Nanobody substitutions against a bacterial DUF2188 domain-containing protein

The target, a DUF2188 domain-containing protein: MSGKNQWVVRNGDKWGVRGEGNDRLTSVHDTQQEAFERARDIARNQGSEVLIQGEDGKIRERNSYGKDPFPPPG

The starting nanobody binder: QLQLVESGGGLVQAGGSMRLSCAASGSYIRGRSGWHRQAPGKQRELVAAIDAFRPTYDDSVKGRFTISRDNTKNTVYLQMNSLKVEDTAVYYCARRAIFDDVGQTYWGQGTQVTVSS

Predicted structure:
Amino acid sequence: MSGKNQWVVRNGDKWGVRGEGNDRLTSVHDTQQEAFERARDIARNQGSEVLIQGEDGKIRERNSYGKDPFPPPG
Amino acid sequence: QLQLVESGGGLVQAGGSMRLSCAASGSYIRGRSGWHRQAPGKQRELVAAIDAFRPTYDDSVKGRFTISRDNTKNTVYLQMNSLKVEDTAVYYCARRAIFDDVGQTYWGQGTQVTVSS
């Protein structure tokens, strides 16, 4: 059973991490990369995905850390 | 649809360097990207991968190869330094792209890298 997908979202001039379906941010970070690293740790631990907003507010990245890793050899 | 254009392969002497490029066309949500290689008679193996920020490498190439992305050009690079004869293989770019909530992995056509002693 995988946990909730993690969203990296803009929060003013900072970046937030939020579990999918939650109303409140889990954490707030100065940079997109810092927020991504936190979200990635959560998603890796529970086998879920990270969805990342670009500067324009649209989702631009989606990385899976569950049962669908980057493709196997050949 | 996602089209990939690979470039940069060829013949190089052991100890030399080479940079592979994999450009993608189109608009899509980016998944993980990377490079695989396949030597004759062997299975295709993962060489390097990168998600939004973090690279990962097969142990055989750590310290010699560097994967990077340039999102403004929709391009992923593999910088290969200190090349060895055992690095000889066809190198394939792999790009995961998400369209309408469906992720698919796209493969380049392959680029021959030959390292001579």

The site spans a target helix bearing Gln32, Gln33, Phe36, Glu37 and Arg40, a strand from Arg60 to Ser64, and a loop containing Asp68 and Phe70. The binder's CDR1 lies along the strand, CDR2 meets the helix, and CDR3 reaches the strand and loop. Numbering is sequential along each chain, not by an antibody scheme.

All structures and binding effects here are computed rather than measured. Each variant is compared with its parent sequence, the best design up to that point.

Is the D51L/R54H variant predicted to bind more strongly or more weakly than the parent sequence? Far more weakly. Binder Asp51 and Arg54 form salt bridges with target Arg40 and Glu37, respectively. Removing both charges probably undermines the grip on the helix, though neither substitution is tested alone.

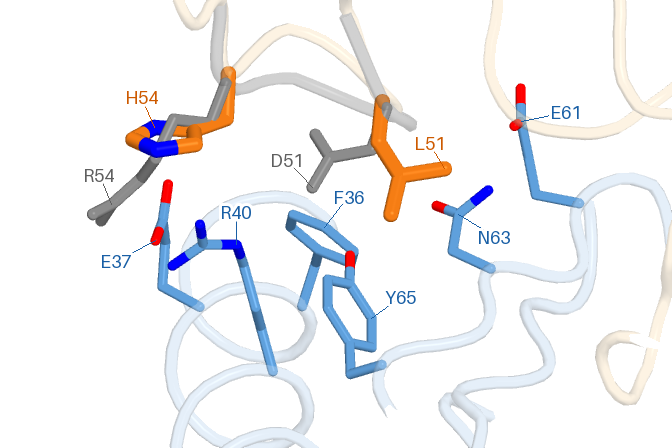
D51L/R54H on the parent's pose near target Glu37 and Arg40, with old side chains gray, new ones orange and target residues blue. Dashes in these pictures mark polar contacts in a single prediction; a bond that most other predictions lack is treated as absent in the text.

How does A52Q alter the modelled interaction? It diminishes it. Binder Ala52 nestles against target Phe36 and Glu61 while its backbone hydrogen-bonds to Asn63. The variant cannot be placed reliably, but glutamine may be too long for this space.

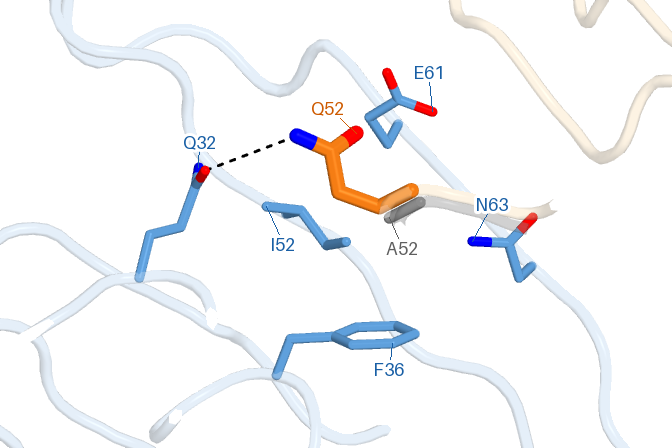
A52Q beside target Phe36, Glu61 and Asn63.

Briefly, what does R30Y do to predicted binding? It impairs it severely. Binder Arg30 pairs its backbone with target Arg60 and Arg62 and forms a salt bridge with Glu61. Tyrosine could make the backbone bonds but lacks the charge, a likely reason for the loss.

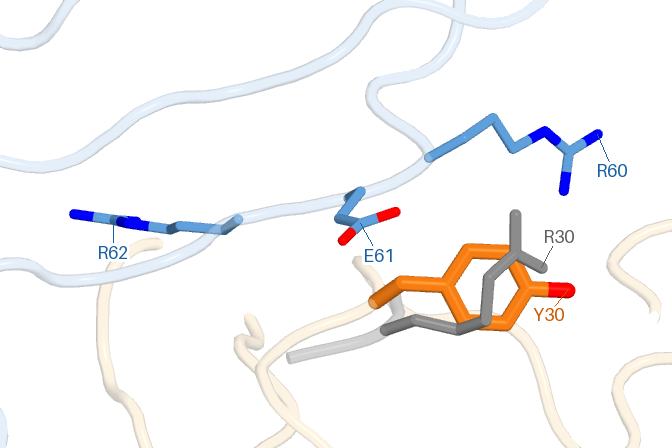
R30Y beside target Arg60, Glu61 and Arg62.

What would you expect from G34L with F53D? Expect much weaker binding. Binder Phe53 rests against target Gln32, Gln33 and Phe36, while Gly34 only grazes target Phe70. Losing the ring, crowding the glycine position, or both could be responsible.

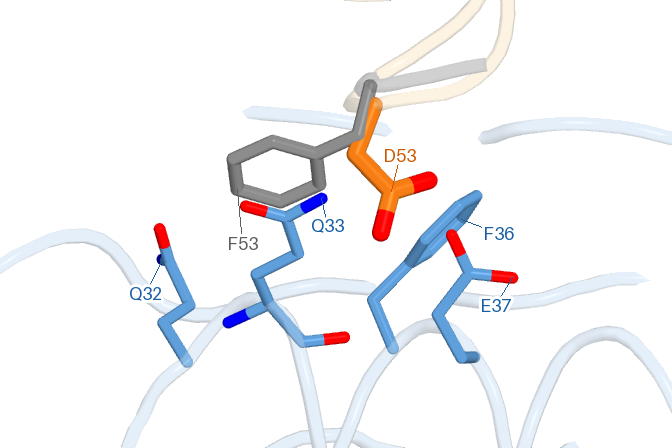
F53D on the parent's pose near target Gln32, Gln33 and Phe36.

Is T105V predicted to give the better binder? No, a far worse one. Binder Thr105 has no lasting contact with the target, so the contacts do not explain this result.

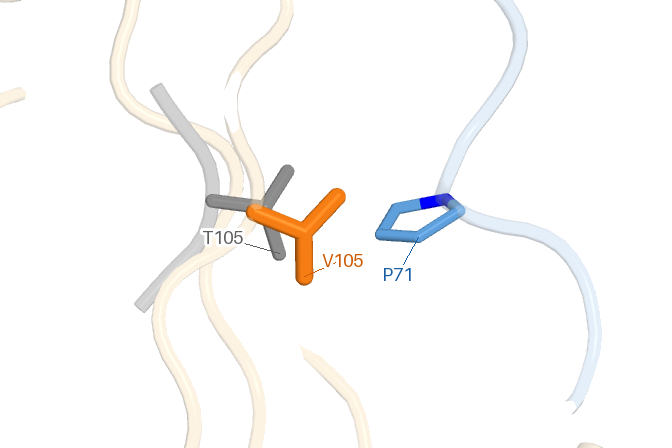
T105V on the parent's pose near target Pro71.

Is the R30H/S33F/D51E/R96K variant computed to bind worse than the parent sequence? Yes, far worse. Binder Arg30, Asp51 and Arg96 form salt bridges with target Glu61, Arg40 and Asp68, respectively, and binder Ser33 skims target Phe70. Histidine largely gives up a charge, glutamate and lysine change reach, and phenylalanine adds bulk; any could contribute.

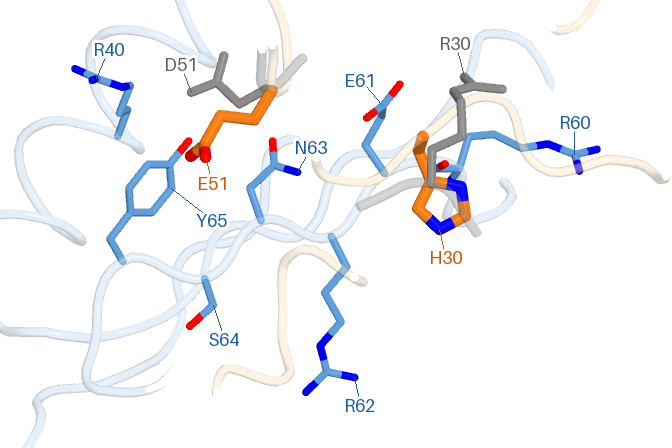
R30H and D51E on the parent's pose near target Arg40 and Glu61.

Which better describes G31I/I98L, stronger or weaker predicted binding? Much weaker. Binder Gly31 and Ile98 only brush the target strand around Arg62. Glycine may provide clearance or a backbone shape that isoleucine cannot, but its role is not isolated.

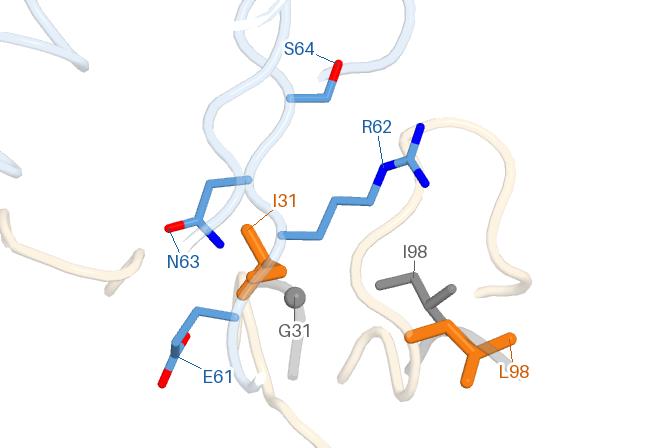
G31I/I98L on the parent's pose near target Glu61 to Ser64.

How does I29E/R30D/F53W/R54K change the computed interaction? It weakens it greatly. Binder Ile29 and Arg30 both lie against target Glu61, so two acidic replacements plausibly repel it. The larger ring at binder position 53 and the lysine at 54 may also disturb contacts with the helix.

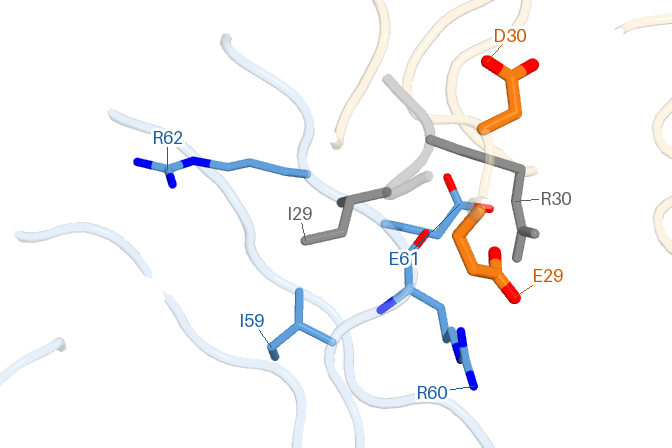
I29E and R30D on the parent's pose near target Ile59 to Arg62.

In short, what is the predicted effect of I29P on binding? A large loss. Binder Ile29 leans on target Ile59, Glu61 and Arg62. Proline offers less side chain and constrains the backbone, which could distort the strand pairing of neighbouring binder Arg30.

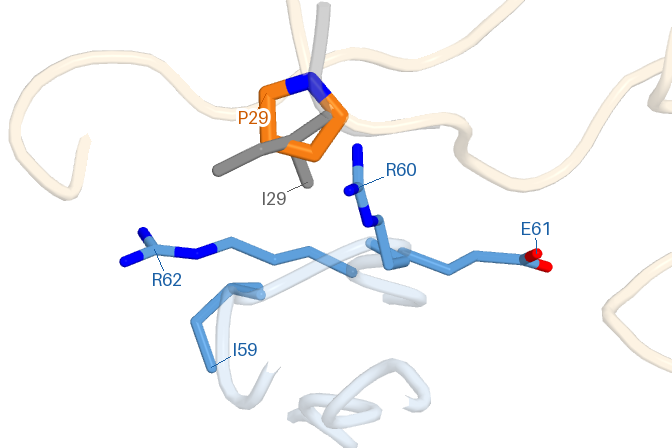
I29P beside target Ile59, Glu61 and Arg62.

What should happen if R32T and I98W are applied together? Expect stronger binding. Binder Thr32 keeps arginine's contact with target Phe70 but no longer packs against Asn63. Where binder Ile98 hardly reaches target Arg62, Trp98 lies against it and hydrogen-bonds to its backbone. Tryptophan's broad ring and NH donor may suit this strand, although the gain belongs to the pair. Both substitutions enter the parent sequence.

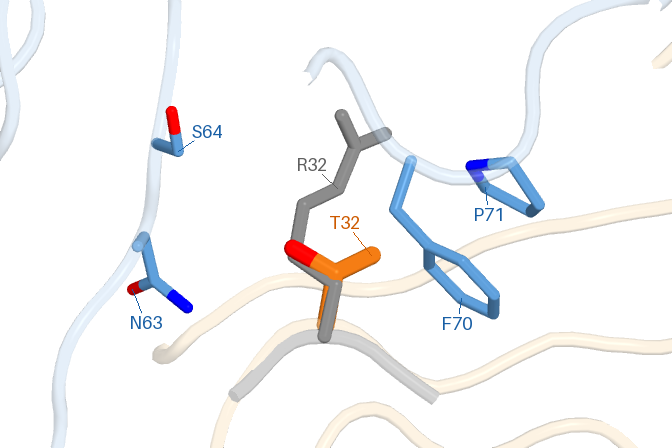
R32T beside target Asn63 and Phe70.

Is the G34E/F53V/R54L/R95I variant predicted to be the better binder? No, it is far worse. It removes binder Phe53's ring from the helix and Arg54's salt bridge to target Glu37. Binder Gly34 and Arg95 touch target Phe70 only lightly, but changing size and charge there may also hurt.

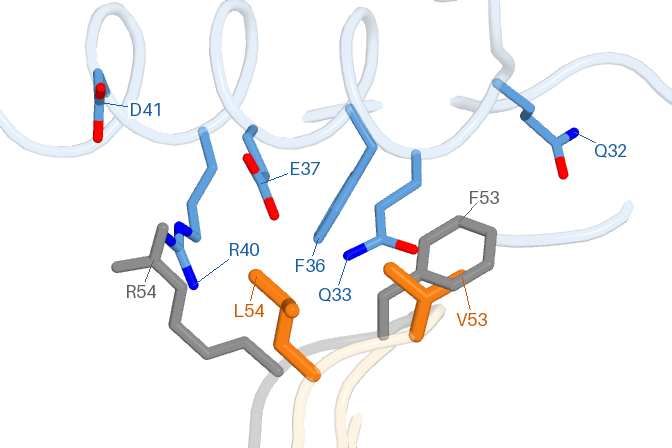
F53V and R54L beside target Phe36, Glu37 and Arg40.

Is S33R/A52L modelled to bind worse than the parent sequence? Yes, by a wide margin. Two small binder residues grow: Ser33 at the edge of target Phe70, and Ala52 against target Phe36 and Glu61. Crowding at either is plausible, though no dependable structure shows it.

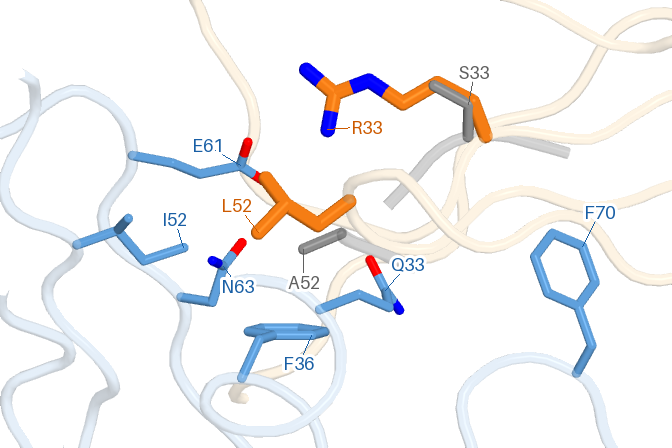
S33R/A52L beside target Phe36, Glu61 and Phe70.

Does F53D alone give a stronger or a weaker predicted binder? A far weaker one. Aspartate is short and charged, probably a poor replacement for a ring lying on target Gln32, Gln33 and Phe36. The substitution is therefore damaging even without G34L.

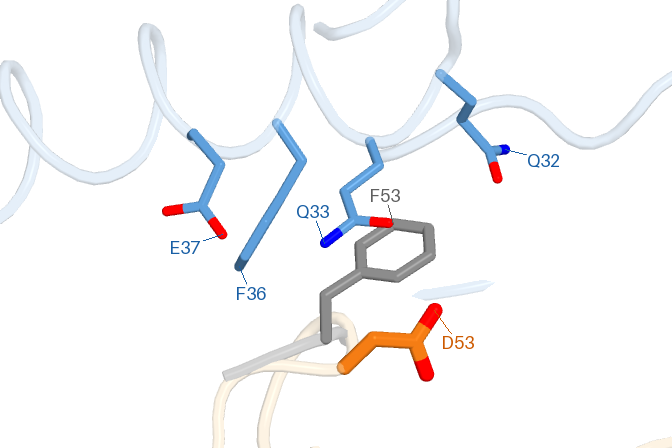
F53D on the parent's pose near target Gln32, Gln33 and Phe36.

How does G31H/S33L/D51L/A52K affect the modelled interaction? It diminishes it sharply. Leucine cannot reproduce binder Asp51's salt bridge to target Arg40 or its hydrogen bond to Tyr65. Three small binder residues also become bulky, so several causes may combine.

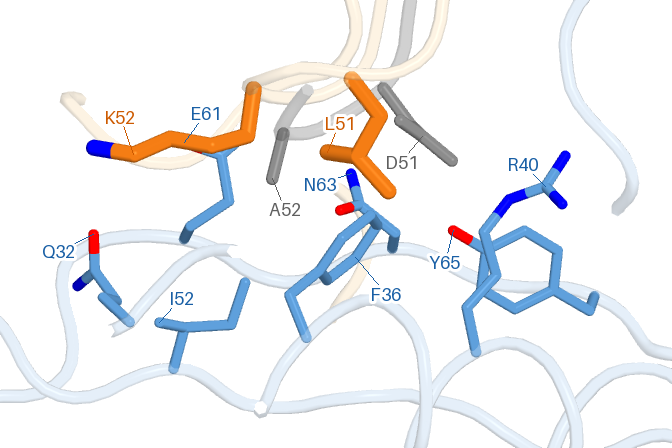
D51L and A52K on the parent's pose near target Phe36, Arg40 and Tyr65.

Briefly, what does G31A/A52V/R95G/R96W do to predicted binding? It impairs it heavily. Tryptophan cannot keep binder Arg96's salt bridge to target Asp68, and glycine at binder position 95 may loosen CDR3. Even modest growth at binder Gly31 and Ala52 might crowd the target strand.

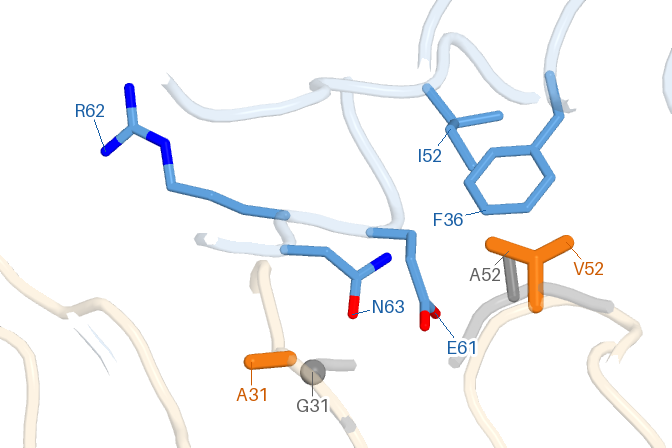
G31A and A52V beside target Phe36, Glu61 and Asn63.

What would you expect from F53Y? Expect stronger binding. Binder Tyr53 preserves the ring's contacts with target Gln32, Gln33 and Phe36 and adds a hydrogen bond to Gln32. A hydroxyl-bearing ring seems well matched to this partly aromatic, partly polar patch. F53Y joins the parent sequence.

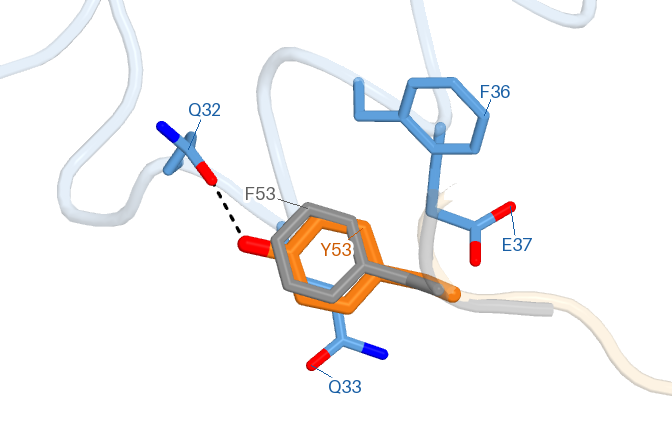
F53Y beside target Gln32, Gln33 and Phe36.

Is the R54I/T56D/R96K/G103K variant predicted to be the better binder? Yes, it is. Binder Lys96 retains the salt bridge to target Asp68 and lies against Phe70 and Pro72. Binder Lys103, replacing a glycine with no stable contact, adds its own salt bridge to Asp68 and a hydrogen bond to that residue's backbone.

Binder Ile54 gives up the salt bridge to target Glu37 but rests against Glu37 and Arg40. Binder position 56 stays out of steady contact, while Trp98 gains contact with target Glu49. Extra positive charge near target Asp68 is a plausible explanation, but no substitution is isolated. All four are carried forward.

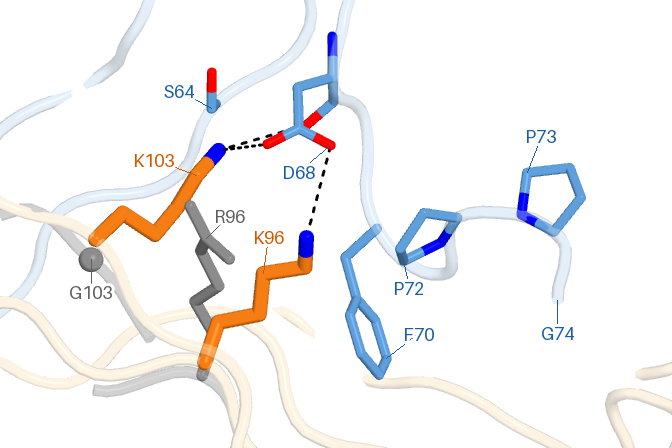
R96K and G103K beside target Asp68, Phe70 and Pro72.

Is A52Y computed to bind worse than the parent sequence? Yes, far worse. Binder Tyr52 still touches target Phe36 and Glu61, reaches Ile52 and hydrogen-bonds to Gln32. However, its backbone bond to target Asn63 disappears, as does binder Tyr53's bond to Gln32, and binder Asp51 shifts its packing from target Phe36 to Tyr65. The large ring apparently makes its contacts by displacing better ones.

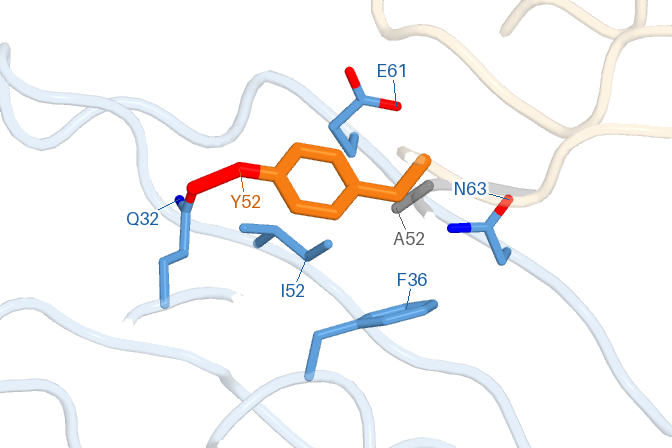
A52Y beside target Gln32, Phe36, Ile52 and Asn63.

Which describes Y53R/K96R, stronger or weaker predicted binding? Much weaker. Binder Arg53 hydrogen-bonds to target Gln32 and Gln33 but loses tyrosine's packing against Gln32. Binder Arg96 keeps the bridge to target Asp68, exchanging contacts with Phe70 and Pro72 for a bond to the Pro69 backbone. Although binder Ile29 and Ile54 gain contacts, Ala52 loses its hold on target Glu61 and Asn63. The new polar bonds seem not to repay the disturbed fit.

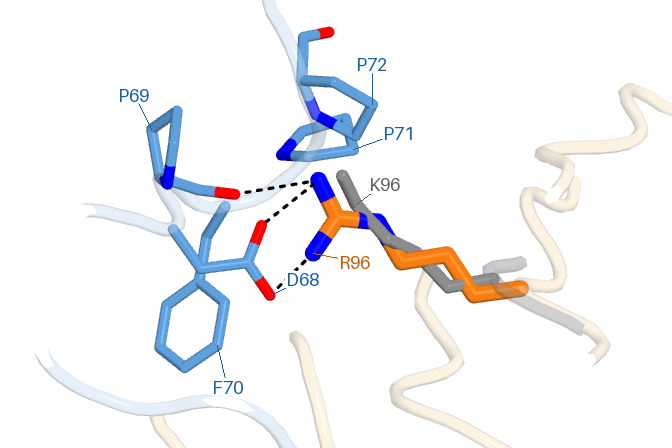
K96R beside target Asp68, Pro69, Phe70 and Pro72.

The best design overall carries R32T, F53Y, R54I, T56D, R96K, I98W and G103K, and is predicted to bind far better than the start.

Its sequence: QLQLVESGGGLVQAGGSMRLSCAASGSYIRGTSGWHRQAPGKQRELVAAIDAYIPDYDDSVKGRFTISRDNTKNTVYLQMNSLKVEDTAVYYCARKAWFDDVKQTYWGQGTQVTVSS

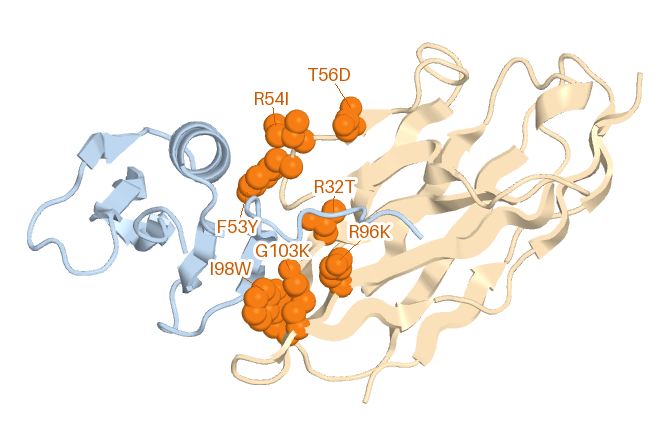
The final complex, with the target pale blue, the binder pale orange and side chains that differ from the start as orange spheres.

Along the target strand, the predictions favor binder Ile29 for packing and Arg30 for backbone pairing and a positive charge facing target Glu61. They also favor binder Thr32 and Trp98 as a pair, which in the final model hydrogen-bond to target Asn63 and the Arg62 backbone, respectively.

At the helix, they favor binder Asp51 opposite target Arg40, a small alanine at binder position 52, and an aromatic ring at 53, preferably tyrosine. Binder position 54 can do without its charge, at least alongside the accompanying substitutions. At the loop, the favored combination places binder Lys96 and Lys103 around target Asp68.

The predictions argue against proline at binder position 29, losing the charge at 30, bulk at 52, aspartate at 53 and, for unclear reasons, valine at 105. Enlarging binder Gly31, Ser33 or Gly34, or replacing Asp51, also looks risky, though that evidence comes only from combined substitutions.